# Designing an antibody Fv against a bacterial nucleotidyltransferase

The target is a bacterial nucleotidyltransferase, or possibly one domain of it. The binder is an antibody Fv, made of a VH and a VL chain.

Target sequence: MTPRTLSRDDILAELRRLKPELSRRYGVNRMALFGSFAKGEARPGSDIDVVVELDEPDLFALVHIKEELESALRCSVDIIPYTELMNGFLKARIQREAVYV

Starting design: VH: EVQLQESGPSLVKPSQTLSLTCSVTGDSVTKLLLSWIRKFPGNKLEYMGYIYDAGTTNYHPSLKSRISITRDTSKNQYYLQLNSVTTEDTATYYCASLPRGVWGAGTTVTVSS VL: DIVLTQSPATLSVTPGDSVSLSCRASQSVSLSLHWYQQKSHESPRLLIKYADVLFSGIPSRFSGSGSGTDFTLSINSVETEDFGMYFCQQRNSGSMTFGGGTKLEIK

Co-folded model of the target and the binder:
Amino acid sequence: MTPRTLSRDDILAELRRLKPELSRRYGVNRMALFGSFAKGEARPGSDIDVVVELDEPDLFALVHIKEELESALRCSVDIIPYTELMNGFLKARIQREAVYV
Amino acid sequence: EVQLQESGPSLVKPSQTLSLTCSVTGDSVTKLLLSWIRKFPGNKLEYMGYIYDAGTTNYHPSLKSRISITRDTSKNQYYLQLNSVTTEDTATYYCASLPRGVWGAGTTVTVSS
Amino acid sequence: DIVLTQSPATLSVTPGDSVSLSCRASQSVSLSLHWYQQKSHESPRLLIKYADVLFSGIPSRFSGSGSGTDFTLSINSVETEDFGMYFCQQRNSGSMTFGGGTKLEIK
């Protein structure tokens, strides 16, 4: 049995730890876990789905946030910027599943 | 590790289109923020543009009328096309993923009749 | 366009000196200011990201500071391998520009 799969709570603890610096450097207002890890349904190879809301649109910031999270979590991370104009299906999924830190 | 390598002509005539290729290894072109930057004689660096994610591009305003950045996910390459070149476009051209801190070795392009 | 003004244009020093290189932005870039080194015949090398974060593998004698419009790259005890060009870069949304560079040369 390999215990190397991150739990939902492990991920949330890391996101909470990192959020203050991500907010300072990149302008992160809100950050949440959603998707399979948030639902406790993750499998080996699953991406960690994270939604962020930034003070200003900043694609370079999103790439840096992704890389810092992947380094800290040692797992692939999919960063979704929250916007009012985002895909309605995805928006509804985030609203249903997100665990904010 | 991500590696980038430029290829293309070293000499282009004025009014022609400059076309360069960047070959990417170590990660997919769809997962990287990929830029073109050039260095003029006299050591001035100019950011030209990027391509990212679903193919969204951003171009430096001074170039937007004549630049195109595209990619081919099956070959894991991305491209620079700069139309209507003049001698002022003579430079060393770099492909780069700036968030990763990775640059190609650069390719010098001379625009001359 | 955000203009980045680097000063001095050339800085002549002896190995072991400590130096500071300046980058001034024409309008605020918050913390989105990054520093590169470029030696002769090499590609640019990222030193500092987001004003004060040392990039992986960069010696601790390099440090950055500042926010908004005024930024500084400091090199504590310059080594012979540090001579070359230094550029600042801003990554404001929708725009990205480089400074004109500072040449660090041996006195």

The site combines helical residues (Arg24 to Tyr26, Leu59 to Ala61, Val63, His64, Lys66 and Glu67) with a loop from Asp55 to Asp58. Binder residues are marked VH or VL, and unmarked residues belong to the target. Numbering runs sequentially along each chain and follows no antibody scheme.

All structures and outcomes here are computed predictions, not laboratory measurements. Each mutant is built on the running best, initially the starting design, and compared with it.

## 1. VH P99R and R100L

In CDR-H3, VH Pro99 rests against Phe60 and Val63, while VH Arg100 forms a salt bridge with Glu67. What happens when they become arginine and leucine, respectively?

The mutant scores far below the running best and cannot be placed reliably on the target. Burying a charge beside nonpolar residues and removing a salt bridge could both be costly, but their effects cannot be separated here.

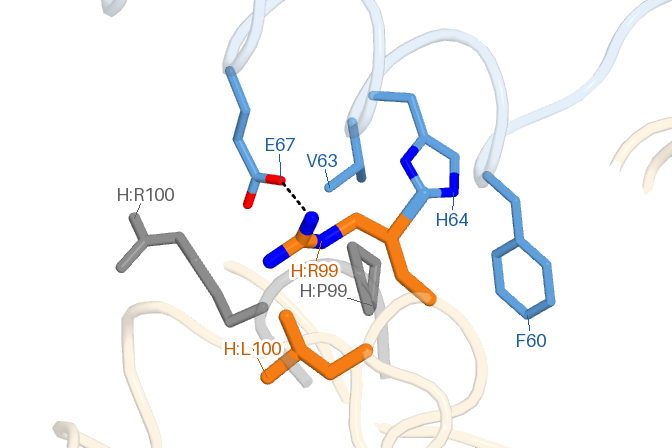
VH P99R and R100L near target Phe60, Val63, His64 and Glu67, with old side chains gray, new ones orange and target residues blue, as in all close-ups. Dashes in these pictures mark polar contacts in a single prediction; the text counts only contacts that most of the models share.

## 2. VH L33F

VH Leu33, in CDR-H1, touches Leu59, Phe60 and Val63. How does phenylalanine fare against this hydrophobic patch?

Predicted binding is reduced, and the binding mode becomes uncertain. The position stays nonpolar, so the likely problem is shape: a rigid ring may not fit where branched leucine does.

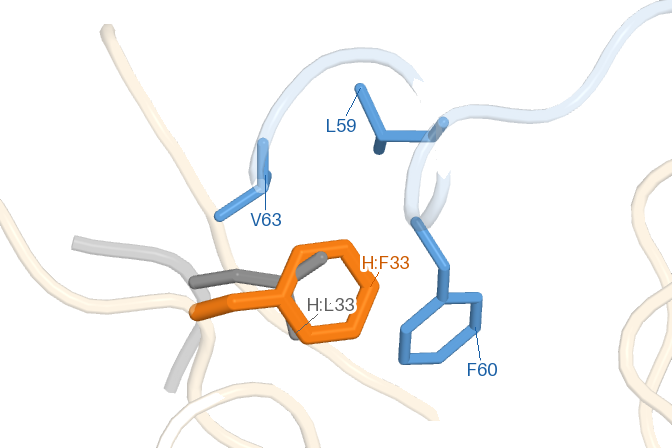
VH L33F with target Leu59, Phe60 and Val63.

## 3. VL R91S

VL Arg91, in CDR-L3, lies against Phe60 and hydrogen-bonds to His64. What does shortening it to serine do?

Predicted binding is about unchanged, so arginine stays. Serine still touches Phe60 and hydrogen-bonds to Asp58 instead. VL His34 gains contact with Phe60, while VH Leu33 and VH Tyr50 lose it and VH Tyr52 leaves Leu59. The gains and losses seem to balance.

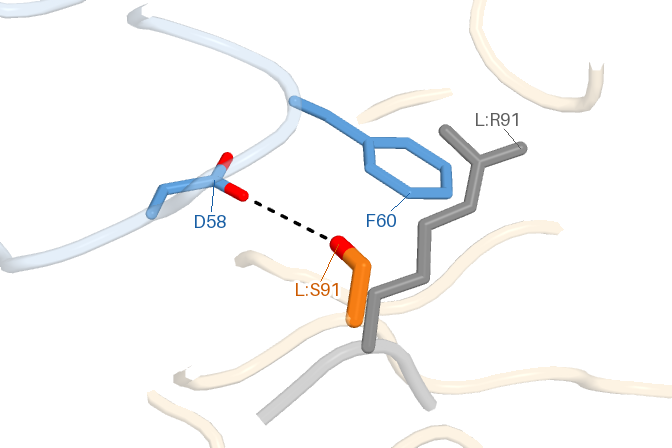
VL R91S with target Asp58 and Phe60, the old binder laid onto the new pose.

## 4. VH R100N

VH Arg100 lies alongside Glu67 and pairs with its charge. Can neutral, polar asparagine stand in?

This mutant comes out behind in the prediction, with no dependable placement. Asparagine is shorter and cannot form a salt bridge, which suggests that arginine's reach, charge or both matter here.

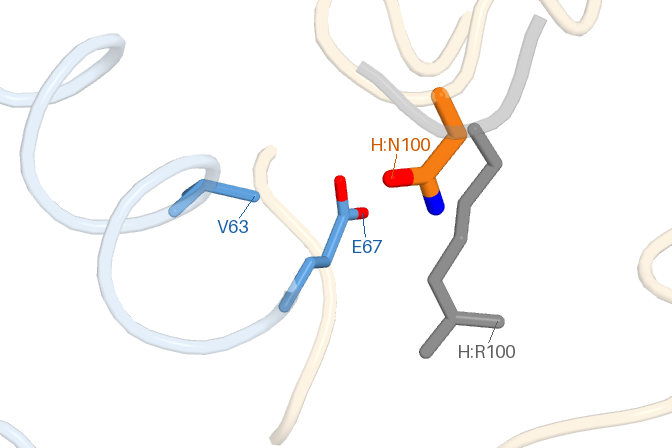
VH R100N with target Val63 and Glu67.

## 5. VH P99M and VL L31Y

VH Pro99 contacts Phe60 and Val63, and VL Leu31, in CDR-L1, only grazes Arg24 and Arg25. What follows from enlarging both, to methionine and tyrosine?

The modelled interface deteriorates, leaving no trustworthy pose to inspect. Either larger side chain might crowd the target, but the pair does not reveal which is responsible.

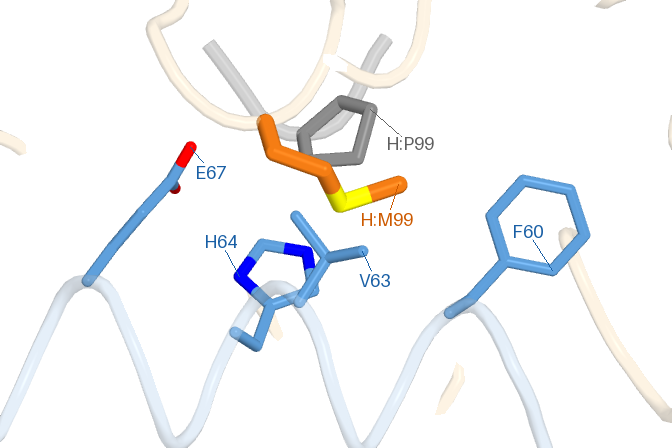
VH P99M with target Phe60, Val63, His64 and Glu67.

## 6. VH Y50V and VL D52N

VH Tyr50, in CDR-H2, covers Leu59 and Phe60, and VL Asp52, in CDR-L2, makes a salt bridge with Arg24. How do valine and asparagine compare?

The pair scores below the running best, and its position on the target is unclear. Valine offers less surface to the hydrophobic patch and asparagine lacks the negative charge, so either could explain the drop.

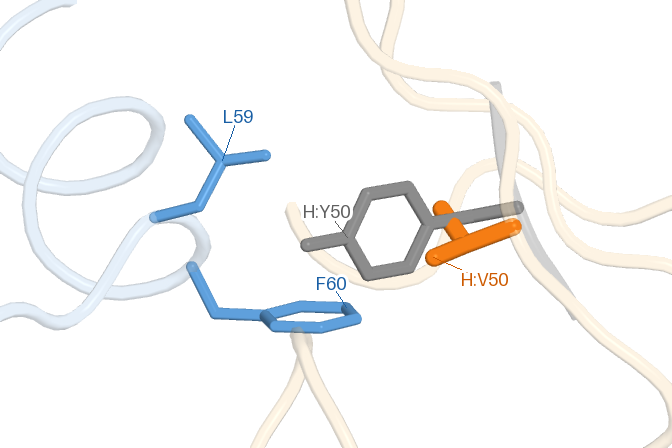
VH Y50V with target Leu59 and Phe60, the mutant laid onto the earlier design's pose.

## 7. VH Y50E and VL L31F

VH Tyr50 meets Leu59 and Phe60, while VL Leu31 sits at the fringe of Arg24 and Arg25. What if they become glutamate and phenylalanine?

Predicted binding is greatly reduced, and no convincing complex emerges. A carboxylate is probably a poor partner for the hydrophobic patch, though the ring at VL 31 may share the blame.

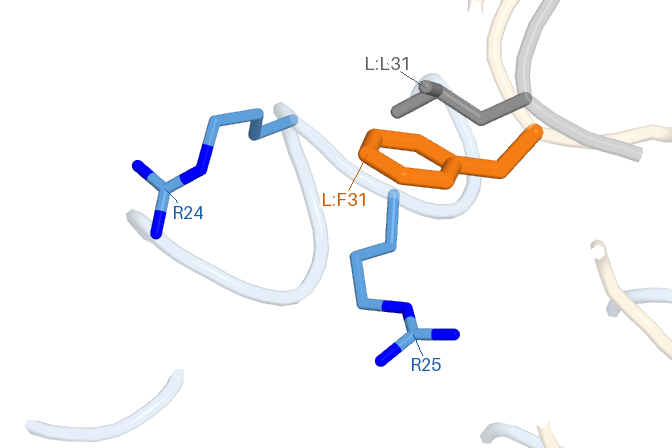
VL L31F with target Arg24 and Arg25.

## 8. VH P99V and VL G94N

VH Pro99 leans on Phe60 and Val63, and VL Gly94, in CDR-L3, makes no consistent target contact. What do valine and asparagine bring?

The mutant comes out ahead in the prediction, and both mutations enter the running best. VH Val99 keeps proline's contacts and adds His64, while VL Asn94 hydrogen-bonds to the backbone of Leu59. VH Tyr50 loses touch with Phe60. Compact valine may fit where arginine and methionine are too long, but the new hydrogen bond could equally account for the gain.

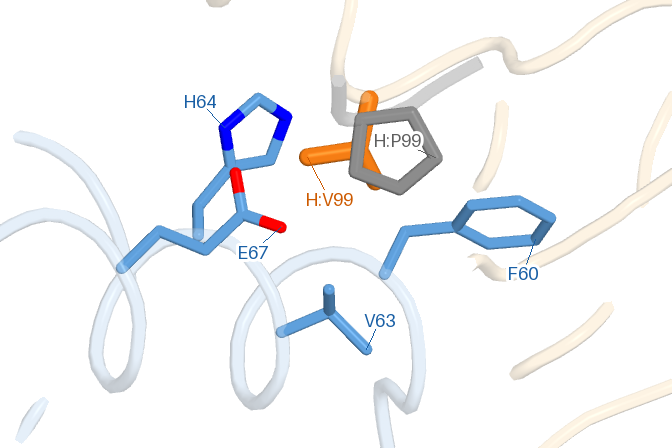
VH P99V with target Phe60, Val63, His64 and Glu67.

## 9. VH L33Y

VH Leu33 still sits against Leu59, Phe60 and Val63. How does tyrosine do in its place?

It scores far below the running best, without a reliable pose. As with phenylalanine, the ring is probably too bulky, and tyrosine also brings a hydroxyl into nonpolar surroundings.

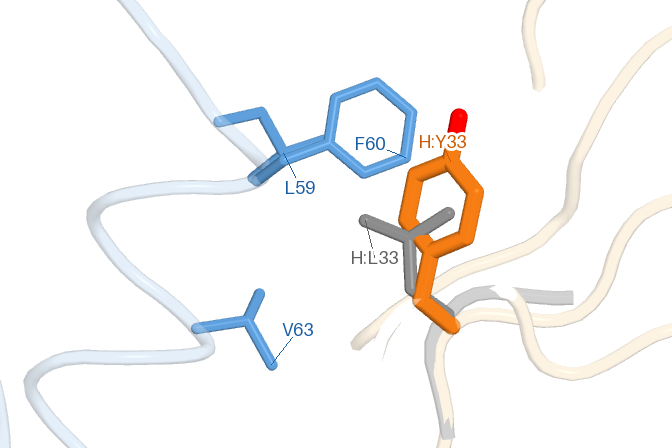
VH L33Y with target Leu59, Phe60 and Val63.

## 10. VL S30R and S93R

VL Ser30, in CDR-L1, has no stable contact, and VL Ser93, in CDR-L3, just brushes Glu56 and Pro57. What is the effect of arginine at both positions?

The modelled interface improves, and this mutant becomes the running best. Both arginines lie against Glu56 and form salt bridges with it. Long, positive side chains appear to suit an acidic loop that the serines scarcely reach, though their individual shares are unknown.

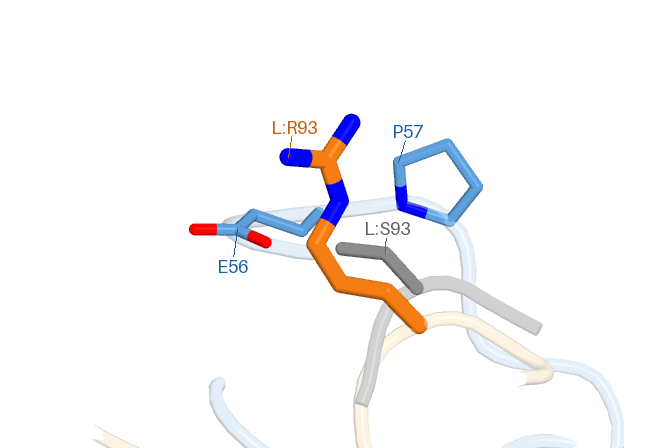
VL S93R with target Glu56 and Pro57.

## 11. VH L33Y and VL D52Y

VH Leu33 now contacts Leu59 and Phe60, and VL Asp52 pairs with Arg24. What happens with tyrosine at both?

The mutant falls far behind in the prediction, and its docking is uncertain. VH L33Y alone caused a large drop earlier, so it may suffice as an explanation. The cost of losing the Arg24 salt bridge remains unresolved.

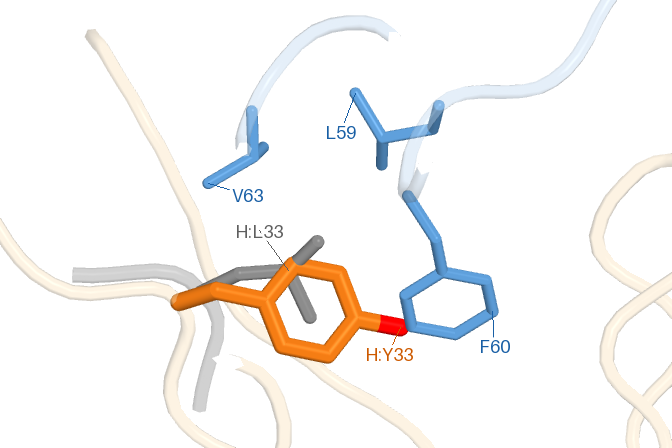
VH L33Y with target Leu59, Phe60 and Val63.

## 12. VL N92H

VL Asn92, in CDR-L3, makes only glancing contact with Glu56. Does histidine change anything?

The mutant scores about level with the running best, which is retained. Histidine is just as marginal a neighbor of Glu56, suggesting that neither residue contributes much.

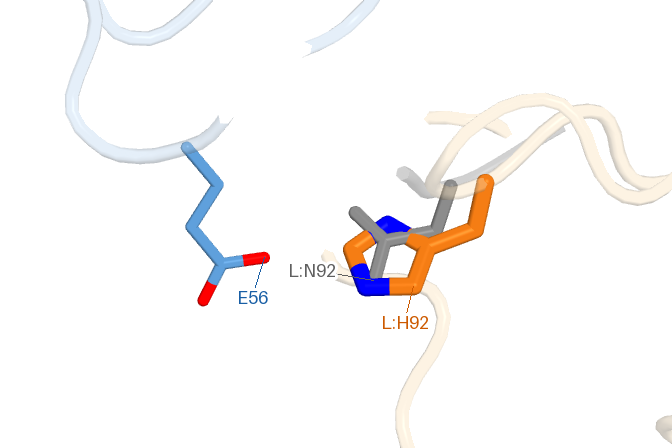
VL N92H with target Glu56.

## 13. VL M96V

VL Met96, in CDR-L3, presses against Phe60. What comes of substituting the smaller valine?

Predicted binding is improved, and valine is carried forward. It touches the same Phe60, so the contacts alone do not explain the gain. A short, branched side chain may lose less freedom on binding than flexible methionine.

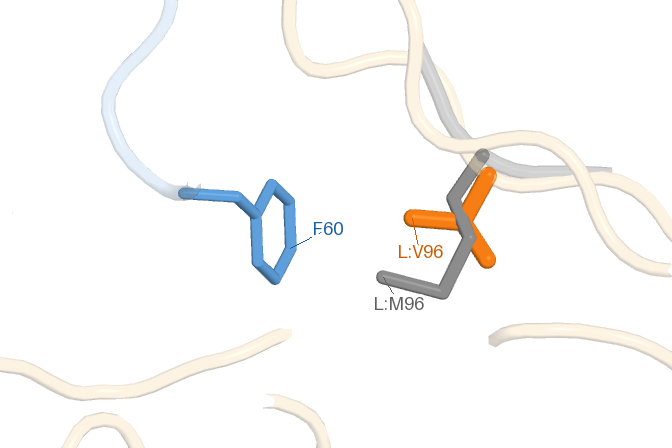
VL M96V with target Phe60.

## 14. VL R91S

VL Arg91 still contacts Phe60 and hydrogen-bonds to His64. How does serine fare in the current background?

The prediction again shows little difference, and arginine remains. Serine keeps the Phe60 contact, this time without a bond to Asp58. The His64 hydrogen bond therefore looks dispensable.

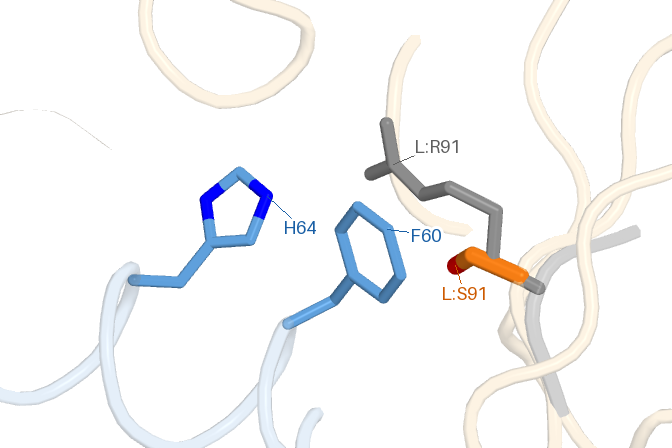
VL R91S with target Phe60 and His64.

## 15. VL Y50I and R91G

VL Tyr50, in CDR-L2, spans Arg25, Tyr26 and His64, while VL Arg91 meets Phe60 and His64. What do isoleucine and glycine do together?

The modelled interface deteriorates sharply. Isoleucine keeps tyrosine's partners, but glycine hardly reaches Phe60 and makes no bond to His64. VH Leu98 also loses Phe60, although VH Tyr50 regains it. Since serine is tolerated at VL 91, the cause may be having no side chain there, losing the aromatic ring at VL 50, or both.

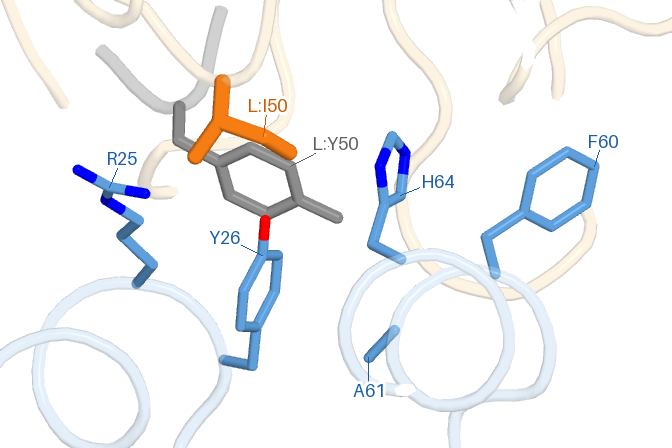
VL Y50I with target Arg25, Tyr26, Phe60, Ala61 and His64.

## 16. VL V53L

VL Val53, in CDR-L2, rests against Arg25. What does the slightly longer leucine do?

Predicted binding is essentially unchanged, so valine is kept. Leucine makes the same contact, and either side chain seems adequate beside Arg25.

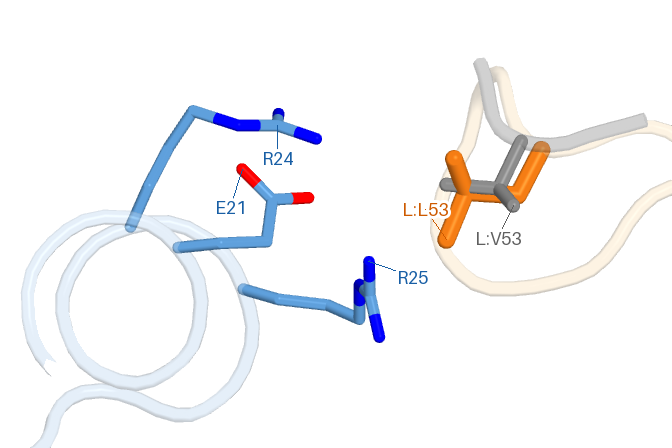
VL V53L with target Glu21, Arg24 and Arg25.

## 17. VL R30Q and D52E

VL Arg30 now forms its salt bridge with Asp55, and VL Asp52 pairs with Arg24. How do glutamine and glutamate compare?

The mutant comes out roughly even in the prediction and is not adopted. Glutamate preserves the Arg24 bridge, while glutamine only skims Asp55 and Glu56. The bridge from VL 30 may be worth little, unless glutamate offsets its loss.

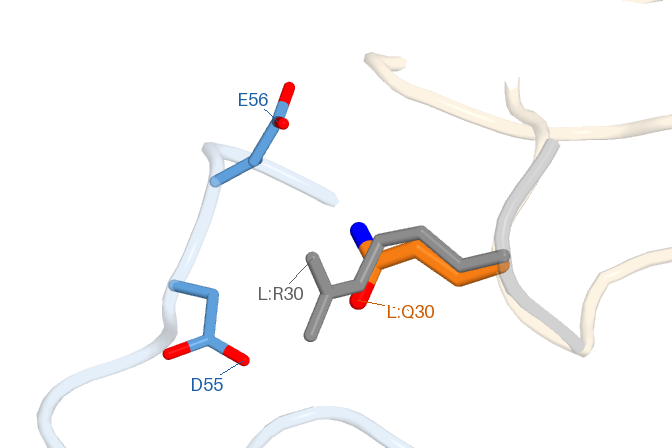
VL R30Q with target Asp55 and Glu56.

## The resulting design

The overall best is mutant 13, carrying VH P99V and VL S30R, S93R, G94N and M96V. It scores far above the starting design, and its interface is predicted with confidence.

Final design: VH: EVQLQESGPSLVKPSQTLSLTCSVTGDSVTKLLLSWIRKFPGNKLEYMGYIYDAGTTNYHPSLKSRISITRDTSKNQYYLQLNSVTTEDTATYYCASLVRGVWGAGTTVTVSS VL: DIVLTQSPATLSVTPGDSVSLSCRASQSVRLSLHWYQQKSHESPRLLIKYADVLFSGIPSRFSGSGSGTDFTLSINSVETEDFGMYFCQQRNRNSVTFGGGTKLEIK

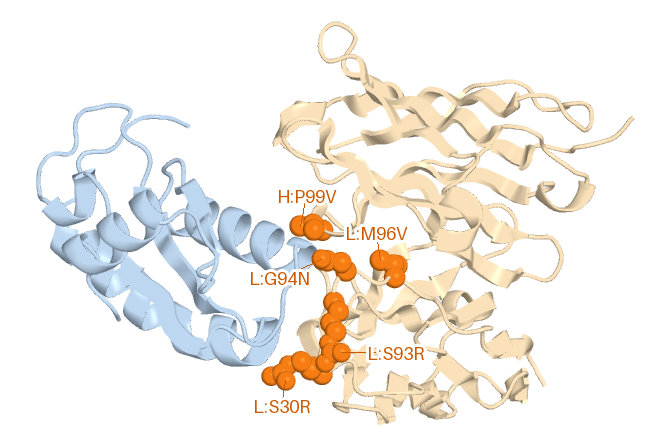
The whole final complex, with the target pale blue, the binder pale orange and side chains that differ from the start as orange spheres.

## What this target wants from a binder

The predictions favor closely fitted nonpolar side chains around Leu59, Phe60 and Val63. VH Leu33, Leu98 and Val99 and VL Val96 supply these, with VH Tyr50 and Tyr52 alongside. VL Tyr50 covers Arg25, Tyr26 and His64, and VL Asn94 hydrogen-bonds to the Leu59 backbone.

Around this core they favor complementary charges: VH Arg100 for Glu67, VL Arg93 for Glu56, and aspartate or glutamate at VL 52 for Arg24. VL Arg30, facing Asp55, seems less essential. Serine at VL 91, histidine at VL 92 and leucine at VL 53 are tolerated.

The clearest things to avoid in these models are aromatic rings at VH 33 and the loss of VH Arg100. Long side chains at VH 99, rings at VL 31, replacement of either chain's Tyr50, neutral residues at VL 52 and glycine at VL 91 also appear unfavorable, but that evidence comes only from paired mutations.